Nanobody variants against fluoroacetyl-CoA thioesterase

The target is fluoroacetyl-CoA thioesterase from Acidobacteriota.

Target sequence: MSLAPGLTLTLEAPAAPRESAAAVASGALEVFSTPSLVARFEAACLQVVQPHLPGGSTTVGIEVAVKHLKATSIGQPVRCTATVTAVAGRRITFAGELWDAEGRIGEGTHTRMVVDAAAFLARLSR

Starting nanobody, numbered sequentially along the chain: DVQLVESGGGLVQPGGSLRLSCAASESDLWFWAMAWYRQGPGEQRELVAVIVVDGRANYADSVKGRFTISRDNAKNMVYLLMSNLRPEDTAVYYCNRLLGTPWGQGTQVTVSS

Predicted structure:
């Protein structure tokens, strides 16, 4: 299967204590945090395309927008499905949906750029 | 924190096979894309193979068709089956999350007649 719109991947795992708002310092409560929702979405987007890239290539995130619609207790399963919505050169766009055991908890869009990993890092170092 | 321990390296003749293993100390591998890297003498570390959470994999051109990466999330294990080995495959092999740090000690693979 090639890199094209419609490519999809689902990542599911229980909300971990390290992912709580208290743990990541984004809030006071021991609930699944918005930064962790973003991290799950980005991880799914990274992984859905990675096997379809040339050797030595990966993607870097350049934009993410999410809505965190409902709170989720630590320990509940959290499921994230990422789908490629467009491929334009090195730019890839994604849509995401997230769910817990009770229903839909989030949604979002994300953009990543394909880069050669060694070349990308070398440009940062000078 | 997750510690990754590589094993299964050794001395092998050209054309031979080895199976490398990577054991994680915690059960978080289901979350990460995992990879094998290698570093030959005087060379930079290079990505050899990557496997994502649902089992899809990709390989460097130099090993495609000869190496197979796999994962067992229940056992927190990642494997690299290496077949038809060549002297150019001689390197220290490392397992990590894709682009992860820090690196373990690795496992030495030496292919010589």
């Amino acid at each position: 299967m090639s890199l094209a719109p419609g490519l999809t991947l689902t990542l599911e795992a229980p909300a971990a204590p390290r992912e709580s708002a208290a743990a990541v310092a984004s809030g006071a409560l021991e609930v699944f945090s918005t930064p962790s929702l973003v991290a799950r979405f980005e991880a799914a987007c990274l992984q859905v395309v990675q096997p379809h890239l040339p050797g030595g290539s990966t993607t870097v995130g350049i934009e993410v927008a999410v809505k965190h619609l409902k709170a989720t207790s630590i320990g509940q399963p959290v499921r994230c499905t990422a789908t490629v919505t467009a491929v334009a050169g090195r730019r890839i766009t994604f849509a995401g949906e997230l769910w817990d055991a009770e229903g839909r908890i989030g949604e979002g869009t994300h953009t990543r750029m394909v880069v050669d990993a060694a070349a990308f890092l070398a440009r940062l170092s000078r | 924190d997750v510690q990754l321990v590589e094993s299964g390296g050794g001395l092998v003749q050209p054309g031979g096979s080895l199976r490398l293993s990577c054991a994680a100390s915690e059960s978080d591998l289901w979350f990460w894309a995992m990879a094998w890297y290698r570093q030959g003498p005087g060379e930079q570390r290079e990505l050899v193979a990557v496997i994502v959470v649902d089992g899809r994999a990709n390989y460097a051109d130099s090993v495609k068709g000869r190496f197979t990466i796999s994962r067992d999330n229940a056992k927190n294990m990642v494997y690299l089956l290496m077949s038809n080995l060549r002297p150019e495959d001689t390197a220290v092999y490392y397992c990590n999350r894709l682009l992860g740090t820090p690196w373990g000690q690795g496992t030495q693979v030496t292919v010589s007649s």

All structures and effects on binding here are computed estimates, and none has been measured.

The first variant carries Asp28→Tyr + Phe31→Val + Asn58→Met, and what it does is sharply reduce predicted binding. In the starting binder, Asp28 forms a salt bridge with target Arg18, Phe31 rests against target Leu11, Arg40 and Ala43, and Asn58 hydrogen-bonds to the target backbone at Pro51 and Leu53. The variant cannot be placed reliably on the target. Losing the charge, the ring or the amide could each contribute.

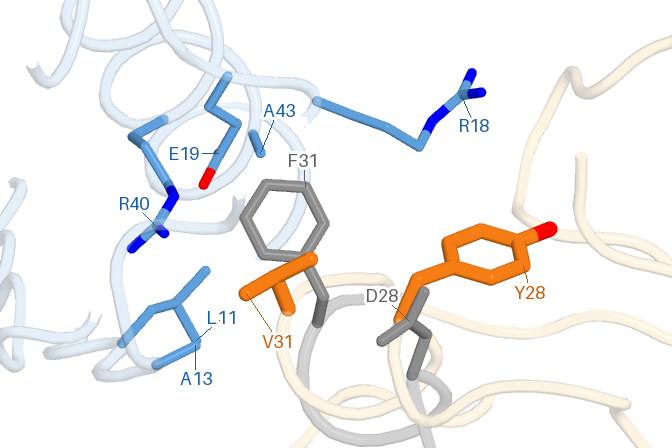
Phe31→Val and Asp28→Tyr near target Leu11, Arg18 and Arg40, with old side chains gray, new ones orange and target residues blue. Only one of the repeated predictions is pictured each time, with dashes for its possible hydrogen bonds; the text goes by what most predictions agree on, which may be fewer bonds.

Leu29→Glu + Val52→Ala + Arg56→Gly is evaluated against the starting design, and the computed call is strongly unfavorable. In the binder's CDR2 loop, Val52 lies against target Gln47 and Pro51, while Arg56 meets the same proline and hydrogen-bonds to the backbone of target Thr8. Binder Leu29 has no steady partner. No dependable complex emerges, perhaps because alanine and glycine leave the proline uncovered.

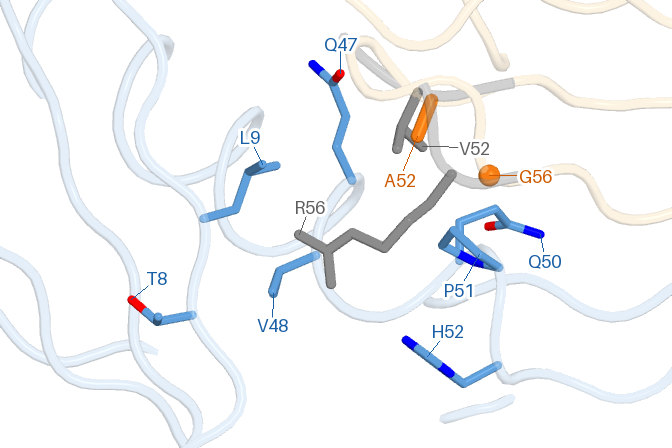
Val52→Ala and Arg56→Gly beside target Thr8, Gln47 and Pro51.

With Val52→Tyr + Arg56→Trp + Ala57→Phe, affinity is expected to decrease steeply. All three original CDR2 residues reach target Pro51, the alanine only lightly. Three aromatic side chains may overcrowd this spot, although the variant's placement is too uncertain to show a clash.

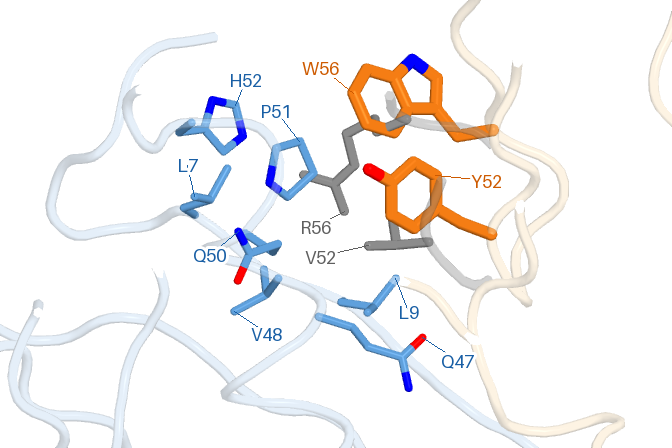
Val52→Tyr and Arg56→Trp with target Leu9, Gln47 and Pro51.

The modelled grip of the Asp28→Glu + Val53→Phe + Arg56→Ser variant loosens. Binder Val53 originally contacts target Leu9 and Gln47, and the new contacts cannot be assigned with confidence. Glutamate keeps the charge that pairs with target Arg18 but changes its reach, phenylalanine adds bulk, and serine is probably too short to bond to target Thr8. Any of these could be responsible.

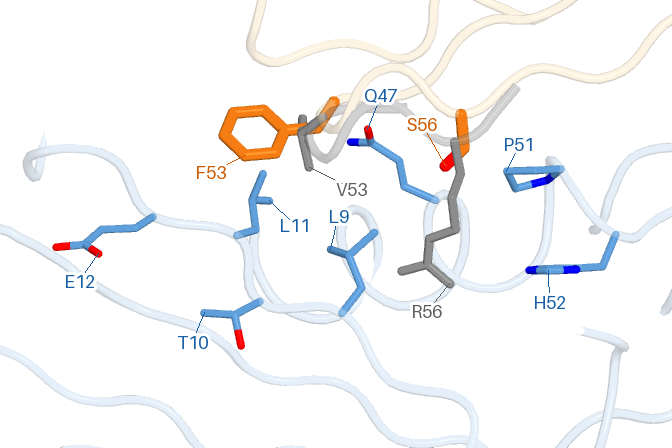
Val53→Phe and Arg56→Ser near target Leu9, Leu11, Gln47 and Pro51.

Ala33→Asn + Arg56→Tyr in the binder: predicted to bind far more poorly than the starting design. Ala33, in the binder's CDR1 loop, sets its methyl group against Gln47 on a target helix. The variant has no trustworthy bound arrangement. Asparagine may need more room than the helix allows, but the replacement of the arginine could matter too.

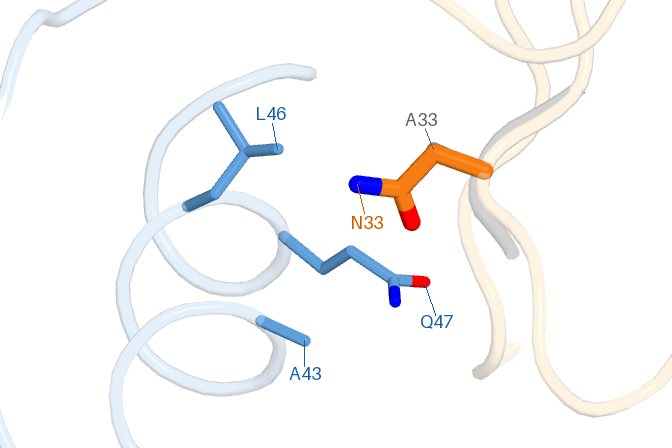
Ala33→Asn laid onto the earlier design's pose, with target Ala43, Leu46 and Gln47.

Phe31→Trp + Val52→Ile basically leaves predicted binding as it was. Binder Trp31 keeps the backbone hydrogen bond to target Gln47, but its ring lies on target Ala13 instead of Leu11, Arg40 and Ala43. Binder Ile52 meets target Gln47 and Pro51 just as valine does. This looks like an even exchange of nonpolar contact, and the pair is not kept.

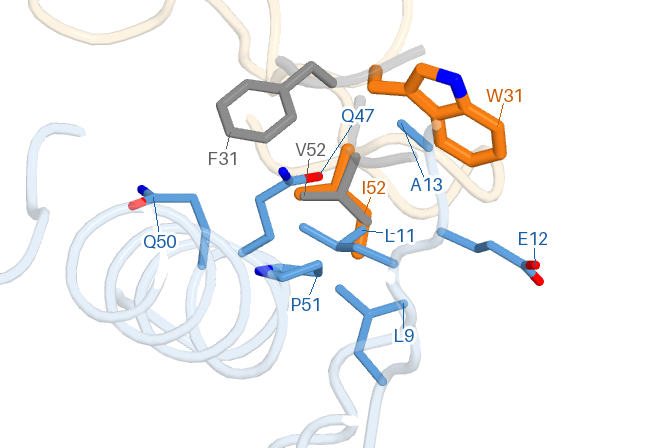
Phe31→Trp and Val52→Ile with target Leu11, Ala13, Gln47 and Pro51.

For Asp28→Asn + Phe31→Tyr + Val53→Phe, the computed verdict on binding is neutral. Binder Asn28 replaces the salt bridge to target Arg18 with a hydrogen bond. The tyrosine keeps target Leu11, leaves Arg40 and Ala43, and hydrogen-bonds to target Glu19, while the new phenylalanine extends to target Leu11. Elsewhere, binder Leu47 gains target Gly56, but binder Arg56 and Asn58 lose their hydrogen bonds to target Thr8 and Pro51. Gains and losses appear to cancel, and the starting design stays.

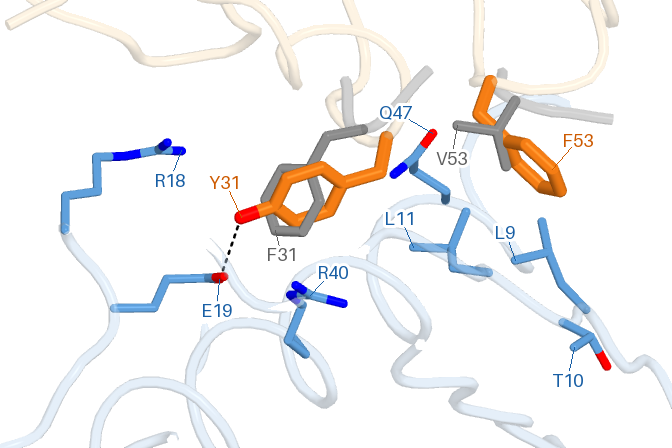
Phe31→Tyr and Val53→Phe among target Leu9, Leu11, Glu19 and Gln47.

In the event of Ala33→Tyr + Arg56→Lys, predicted affinity falls a long way. Lysine retains the charge and long chain that arginine brings to target Pro51, whereas tyrosine puts a whole ring where a methyl meets target Gln47. Crowding at the helix is the more obvious suspect, but there is no reliable complex to confirm it.

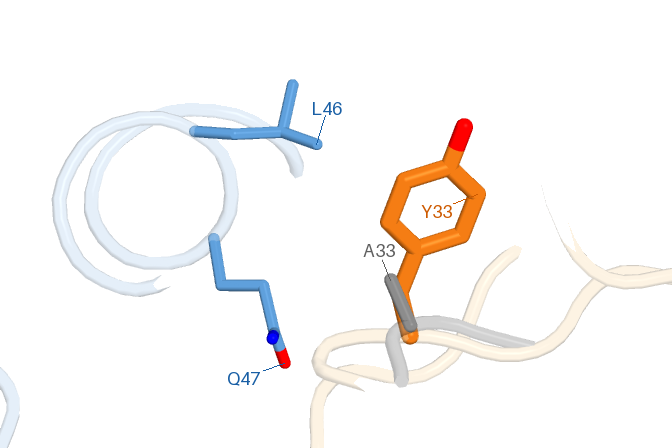
Ala33→Tyr superimposed on the earlier design's pose, beside target Leu46 and Gln47.

The Phe31→Ala + Leu99→Val variant is predicted to hold the target much more loosely. Alanine removes the ring that covers target Leu11, Arg40 and Ala43, and valine shortens the CDR3 side chain that reaches target Thr58. The binder's position becomes uncertain, plausibly because nonpolar contact is thinned at two separate places.

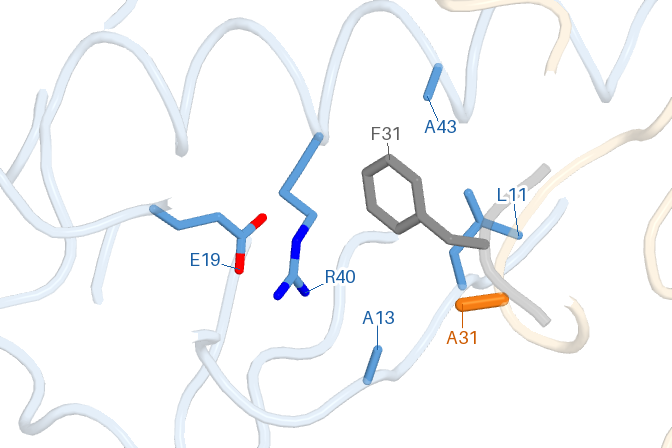
Phe31→Ala facing target Leu11, Arg40 and Ala43.

Asp28→Gly + Arg56→Lys + Leu98→Val in the binder: predicted to be a better binder than the starting design. Glycine gives up the salt bridge and only grazes target Arg18. Lysine stays on target Pro51 without the bond to Thr8, and valine in CDR3 contacts target Thr58 in place of Leu46 and Gln50. The whole binder shifts, bringing its framework Leu47 onto target Gly56 and Ala117 and its Val52 onto target Gln50, while giving up packing at target Leu9 and Leu11. The new seating may outweigh the losses, though no single substitution can be credited. All three carry forward as the best design so far.

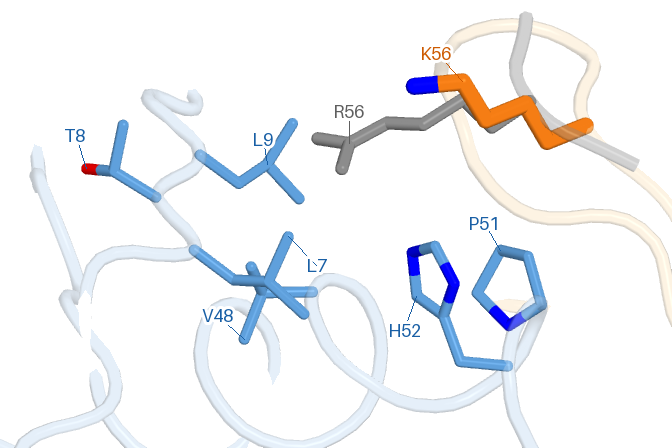
Arg56→Lys near target Thr8, Leu9 and Pro51.

What Phe31→Trp + Val52→Ile does on this background is boost predicted binding. Binder Phe31 has only target Arg40 as a packing partner here, whereas the broader tryptophan spans target Ala13, Arg40 and Ala43 and keeps the backbone bond to Gln47. Isoleucine retains target Gln47, Gln50 and Pro51, and binder Val98 gains target Leu46. The same pair is neutral on the starting design, so its value seems to depend on how the binder is seated. Both substitutions are kept.

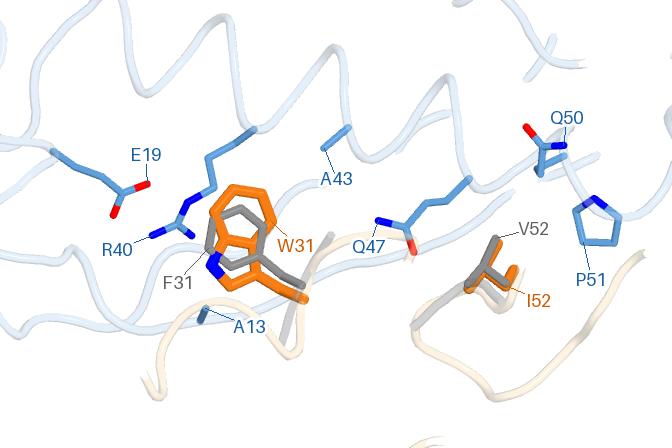
Phe31→Trp and Val52→Ile with target Ala13, Arg40, Ala43, Gln47 and Pro51.

Leu29→Phe + Ala33→Pro + Ile52→Val is weighed against the best design so far, and the prediction is strongly unfavorable. The phenylalanine, like the leucine, finds no lasting partner. Proline reaches target Leu46 and Gln50 as well as Gln47, and valine trades target Gln50 for Leu9. The binder moves, gaining CDR2 contacts while its framework Tyr37 and Leu47 leave target Leu121, Gly56 and Ala117. The extra loop contacts apparently cannot make up for the framework ones.

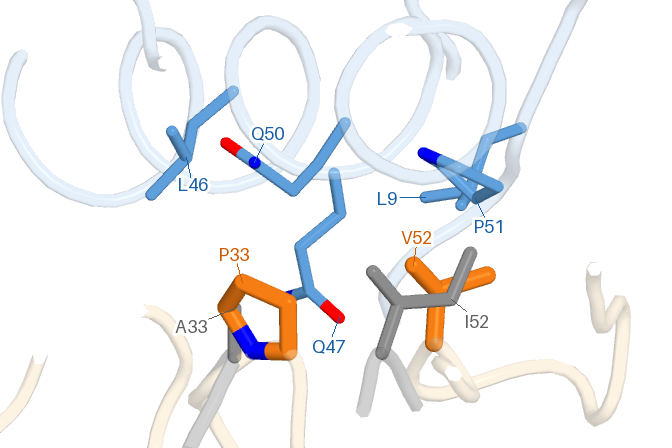
Ile52→Val and Ala33→Pro beside target Leu9, Leu46, Gln47 and Gln50.

With Tyr59→Arg + Leu99→Glu, affinity is expected to drop substantially. Binder position 59 only brushes target Gly55 with either side chain. Binder Leu99 lightly meets target Thr58, Thr59 and Val60, while its replacement lies against target Leu46 and forms a salt bridge with target Arg112. Binder Tyr37 also loses target Leu121. The new ion pair may not repay the cost of stripping water from a carboxylate among nonpolar neighbors.

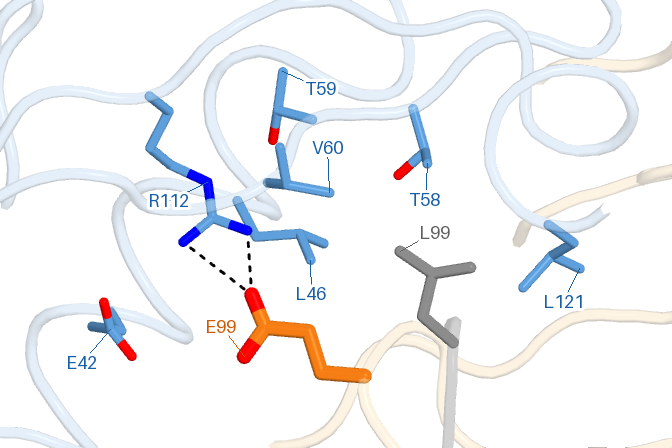
Leu99→Glu with target Leu46, Thr58, Arg112 and Leu121.

The computed grip of the Leu29→Arg + Asp54→Ala variant loosens greatly. Binder position 29 has no steady contact before or after, and position 54 loses only a glancing one with target Leu9. Elsewhere, binder Trp31 leaves target Ala13 and binder Ile52 leaves target Gln50. These changes hardly explain so large a fall, and an effect on loop shape or charge is possible.

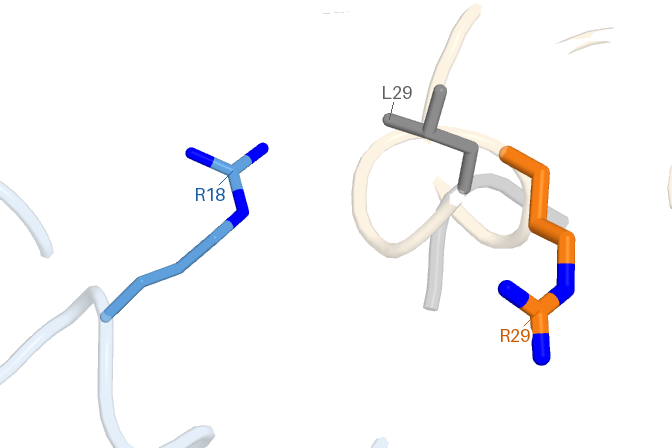
Leu29→Arg shown with target Arg18.

Ile52→Leu + Lys56→Arg in the binder: predicted to be poorer than the best design so far. Leucine contacts the same target residues as isoleucine, Gln47, Gln50 and Pro51. Arginine only skims target Leu9 and Pro51, where lysine sits against the proline. Either that lighter contact or the loss of isoleucine's branch near the backbone could worsen the fit.

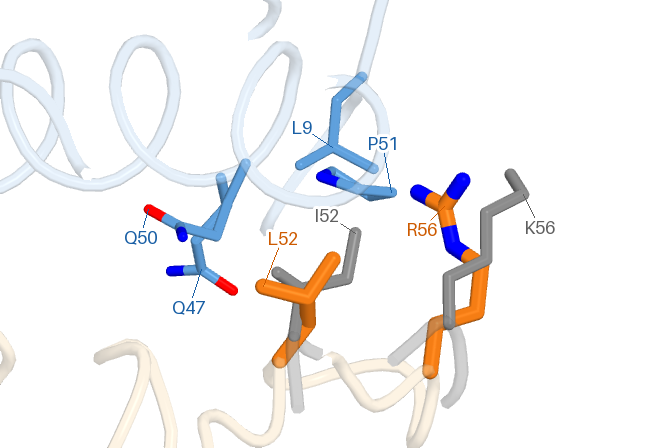
Ile52→Leu and Lys56→Arg near target Leu9, Gln47, Gln50 and Pro51.

The effect of Ile52→Ser + Leu99→Ser is to cut predicted binding severely. Small polar side chains replace nonpolar ones at both the target's Gln47, Gln50 and Pro51 patch and its Thr58 to Val60 strand. The variant has no well-defined place on the target, presumably because serine covers too little of one or both surfaces.

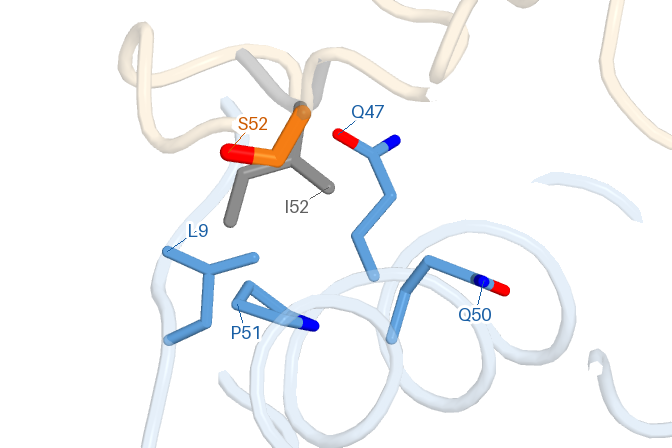
Ile52→Ser laid onto the earlier design's pose, with target Gln47, Gln50 and Pro51.

Trp32→Ile + Lys56→Arg is assessed for binding, and the computed call is favorable. Binder Trp32 rests on target Ala43, while the smaller isoleucine makes only faint contact with target Ala43 and Gln47. Arginine lies against target Pro51 as lysine does. The contacts do not explain the gain. Since Lys56→Arg also appears in the poorer variant with Ile52→Leu, the accompanying substitution seems to decide the direction. Both substitutions enter the best design so far.

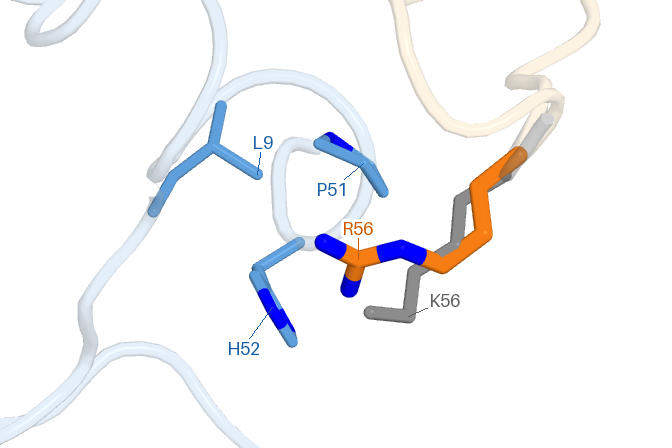
Lys56→Arg beside target Leu9, Pro51 and His52.

Given Glu26→Thr + Asp54→Arg, affinity is predicted to decrease sharply. In the best design so far, binder Glu26 lies along target Arg18 and forms a salt bridge with it, which threonine cannot do. The other substitution reverses a charge at the edge of the interface, near target Leu9. Either may be costly, and the resulting complex is too uncertain to tell them apart.

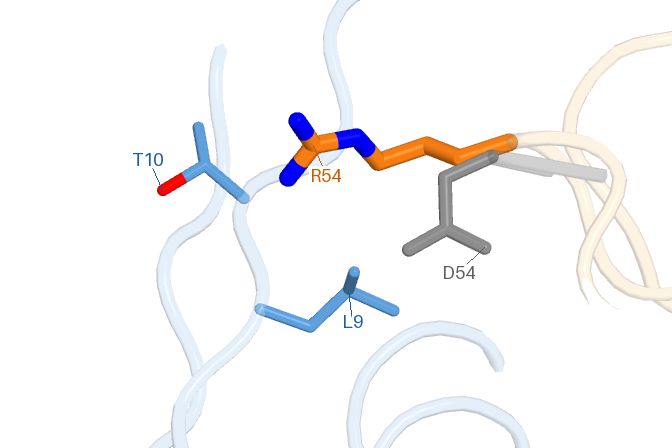
Asp54→Arg superimposed on the earlier design's pose, near target Leu9 and Thr10.

The modelled hold of the Ala33→Ser + Leu99→Ile variant weakens greatly. Binder Ala33 sits against target Gln47, and binder Leu99 now nestles among target Thr58, Phe120 and Leu121. The variant only adds a hydroxyl and moves a branch point, yet it cannot be positioned reliably. At least one of these sites seems to demand a close match in shape or polarity.

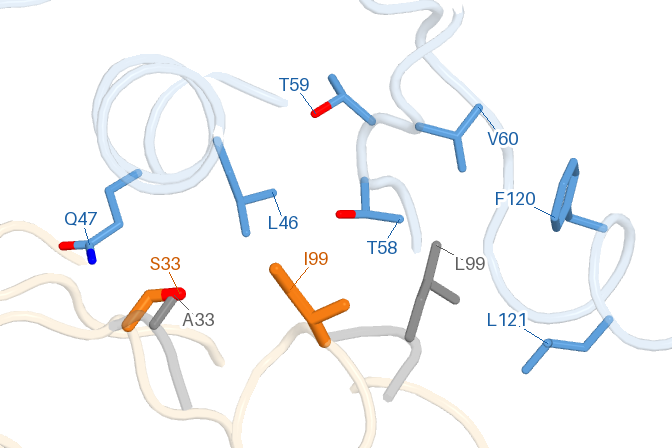
Leu99→Ile and Ala33→Ser with target Gln47, Thr58, Phe120 and Leu121.

The best design overall is the one produced by Trp32→Ile + Lys56→Arg. It differs from the start by Asp28→Gly + Phe31→Trp + Trp32→Ile + Val52→Ile + Leu98→Val, with position 56 back at arginine. It is predicted to bind far better than the starting design, and its interface is modelled with confidence.

Final sequence: DVQLVESGGGLVQPGGSLRLSCAASESGLWWIAMAWYRQGPGEQRELVAVIIVDGRANYADSVKGRFTISRDNAKNMVYLLMSNLRPEDTAVYYCNRVLGTPWGQGTQVTVSS

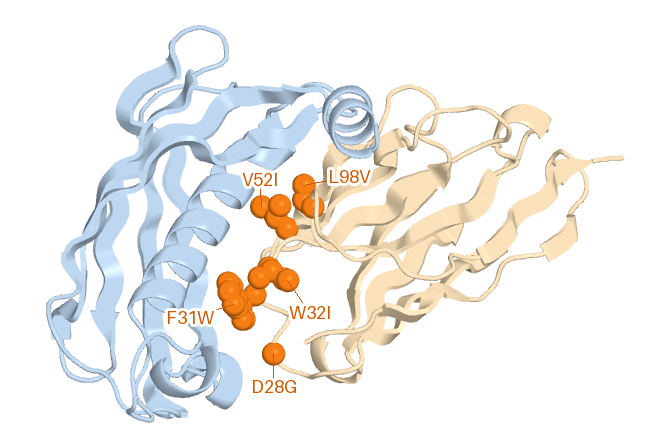
The whole final complex, with the target pale blue, the binder pale orange and the side chains that differ from the start as orange spheres.

The predictions favor a binder that covers the target's helical surface from Arg40 to Pro51 with closely fitted, mostly nonpolar side chains. Every variant combines substitutions, so preferences at single positions are inferences. Binder position 31 appears to need an aromatic ring, with tryptophan bridging target Ala13, Arg40 and Ala43. Position 33 favors alanine, and position 52 a medium-sized, beta-branched side chain, preferably isoleucine in the final setting. Binder Val50 and the long chain of arginine or lysine at 56 cover target Gln50 and Pro51. Hydrogen bonds run from the backbone of binder residues 31 and 53 to target Gln47, and from binder Asn58 to the backbone of target Leu53.

The predictions also favor a seating that engages CDR3 and the framework. Binder Val98 and Leu99 supply aliphatic contact to target Leu46, Thr58, Phe120 and Leu121, and binder Tyr37, Gln44, Leu47 and Trp103 meet the target helix from Ala117 to Ala122. Acidic binder Glu26 pairs with target Arg18, while the acid at binder position 28 and the large ring at 32 are dispensable.

The changes to avoid, as modelled, are small side chains at binder position 31, very small or aromatic ones at 52, enlarging Ala33, and replacing Leu99, even to gain a salt bridge. Binder Leu29 and Asp54 also deserve caution, since every variant that alters them fares much worse despite their scant contact. Added loop contacts are not favored when they pull the framework off the target.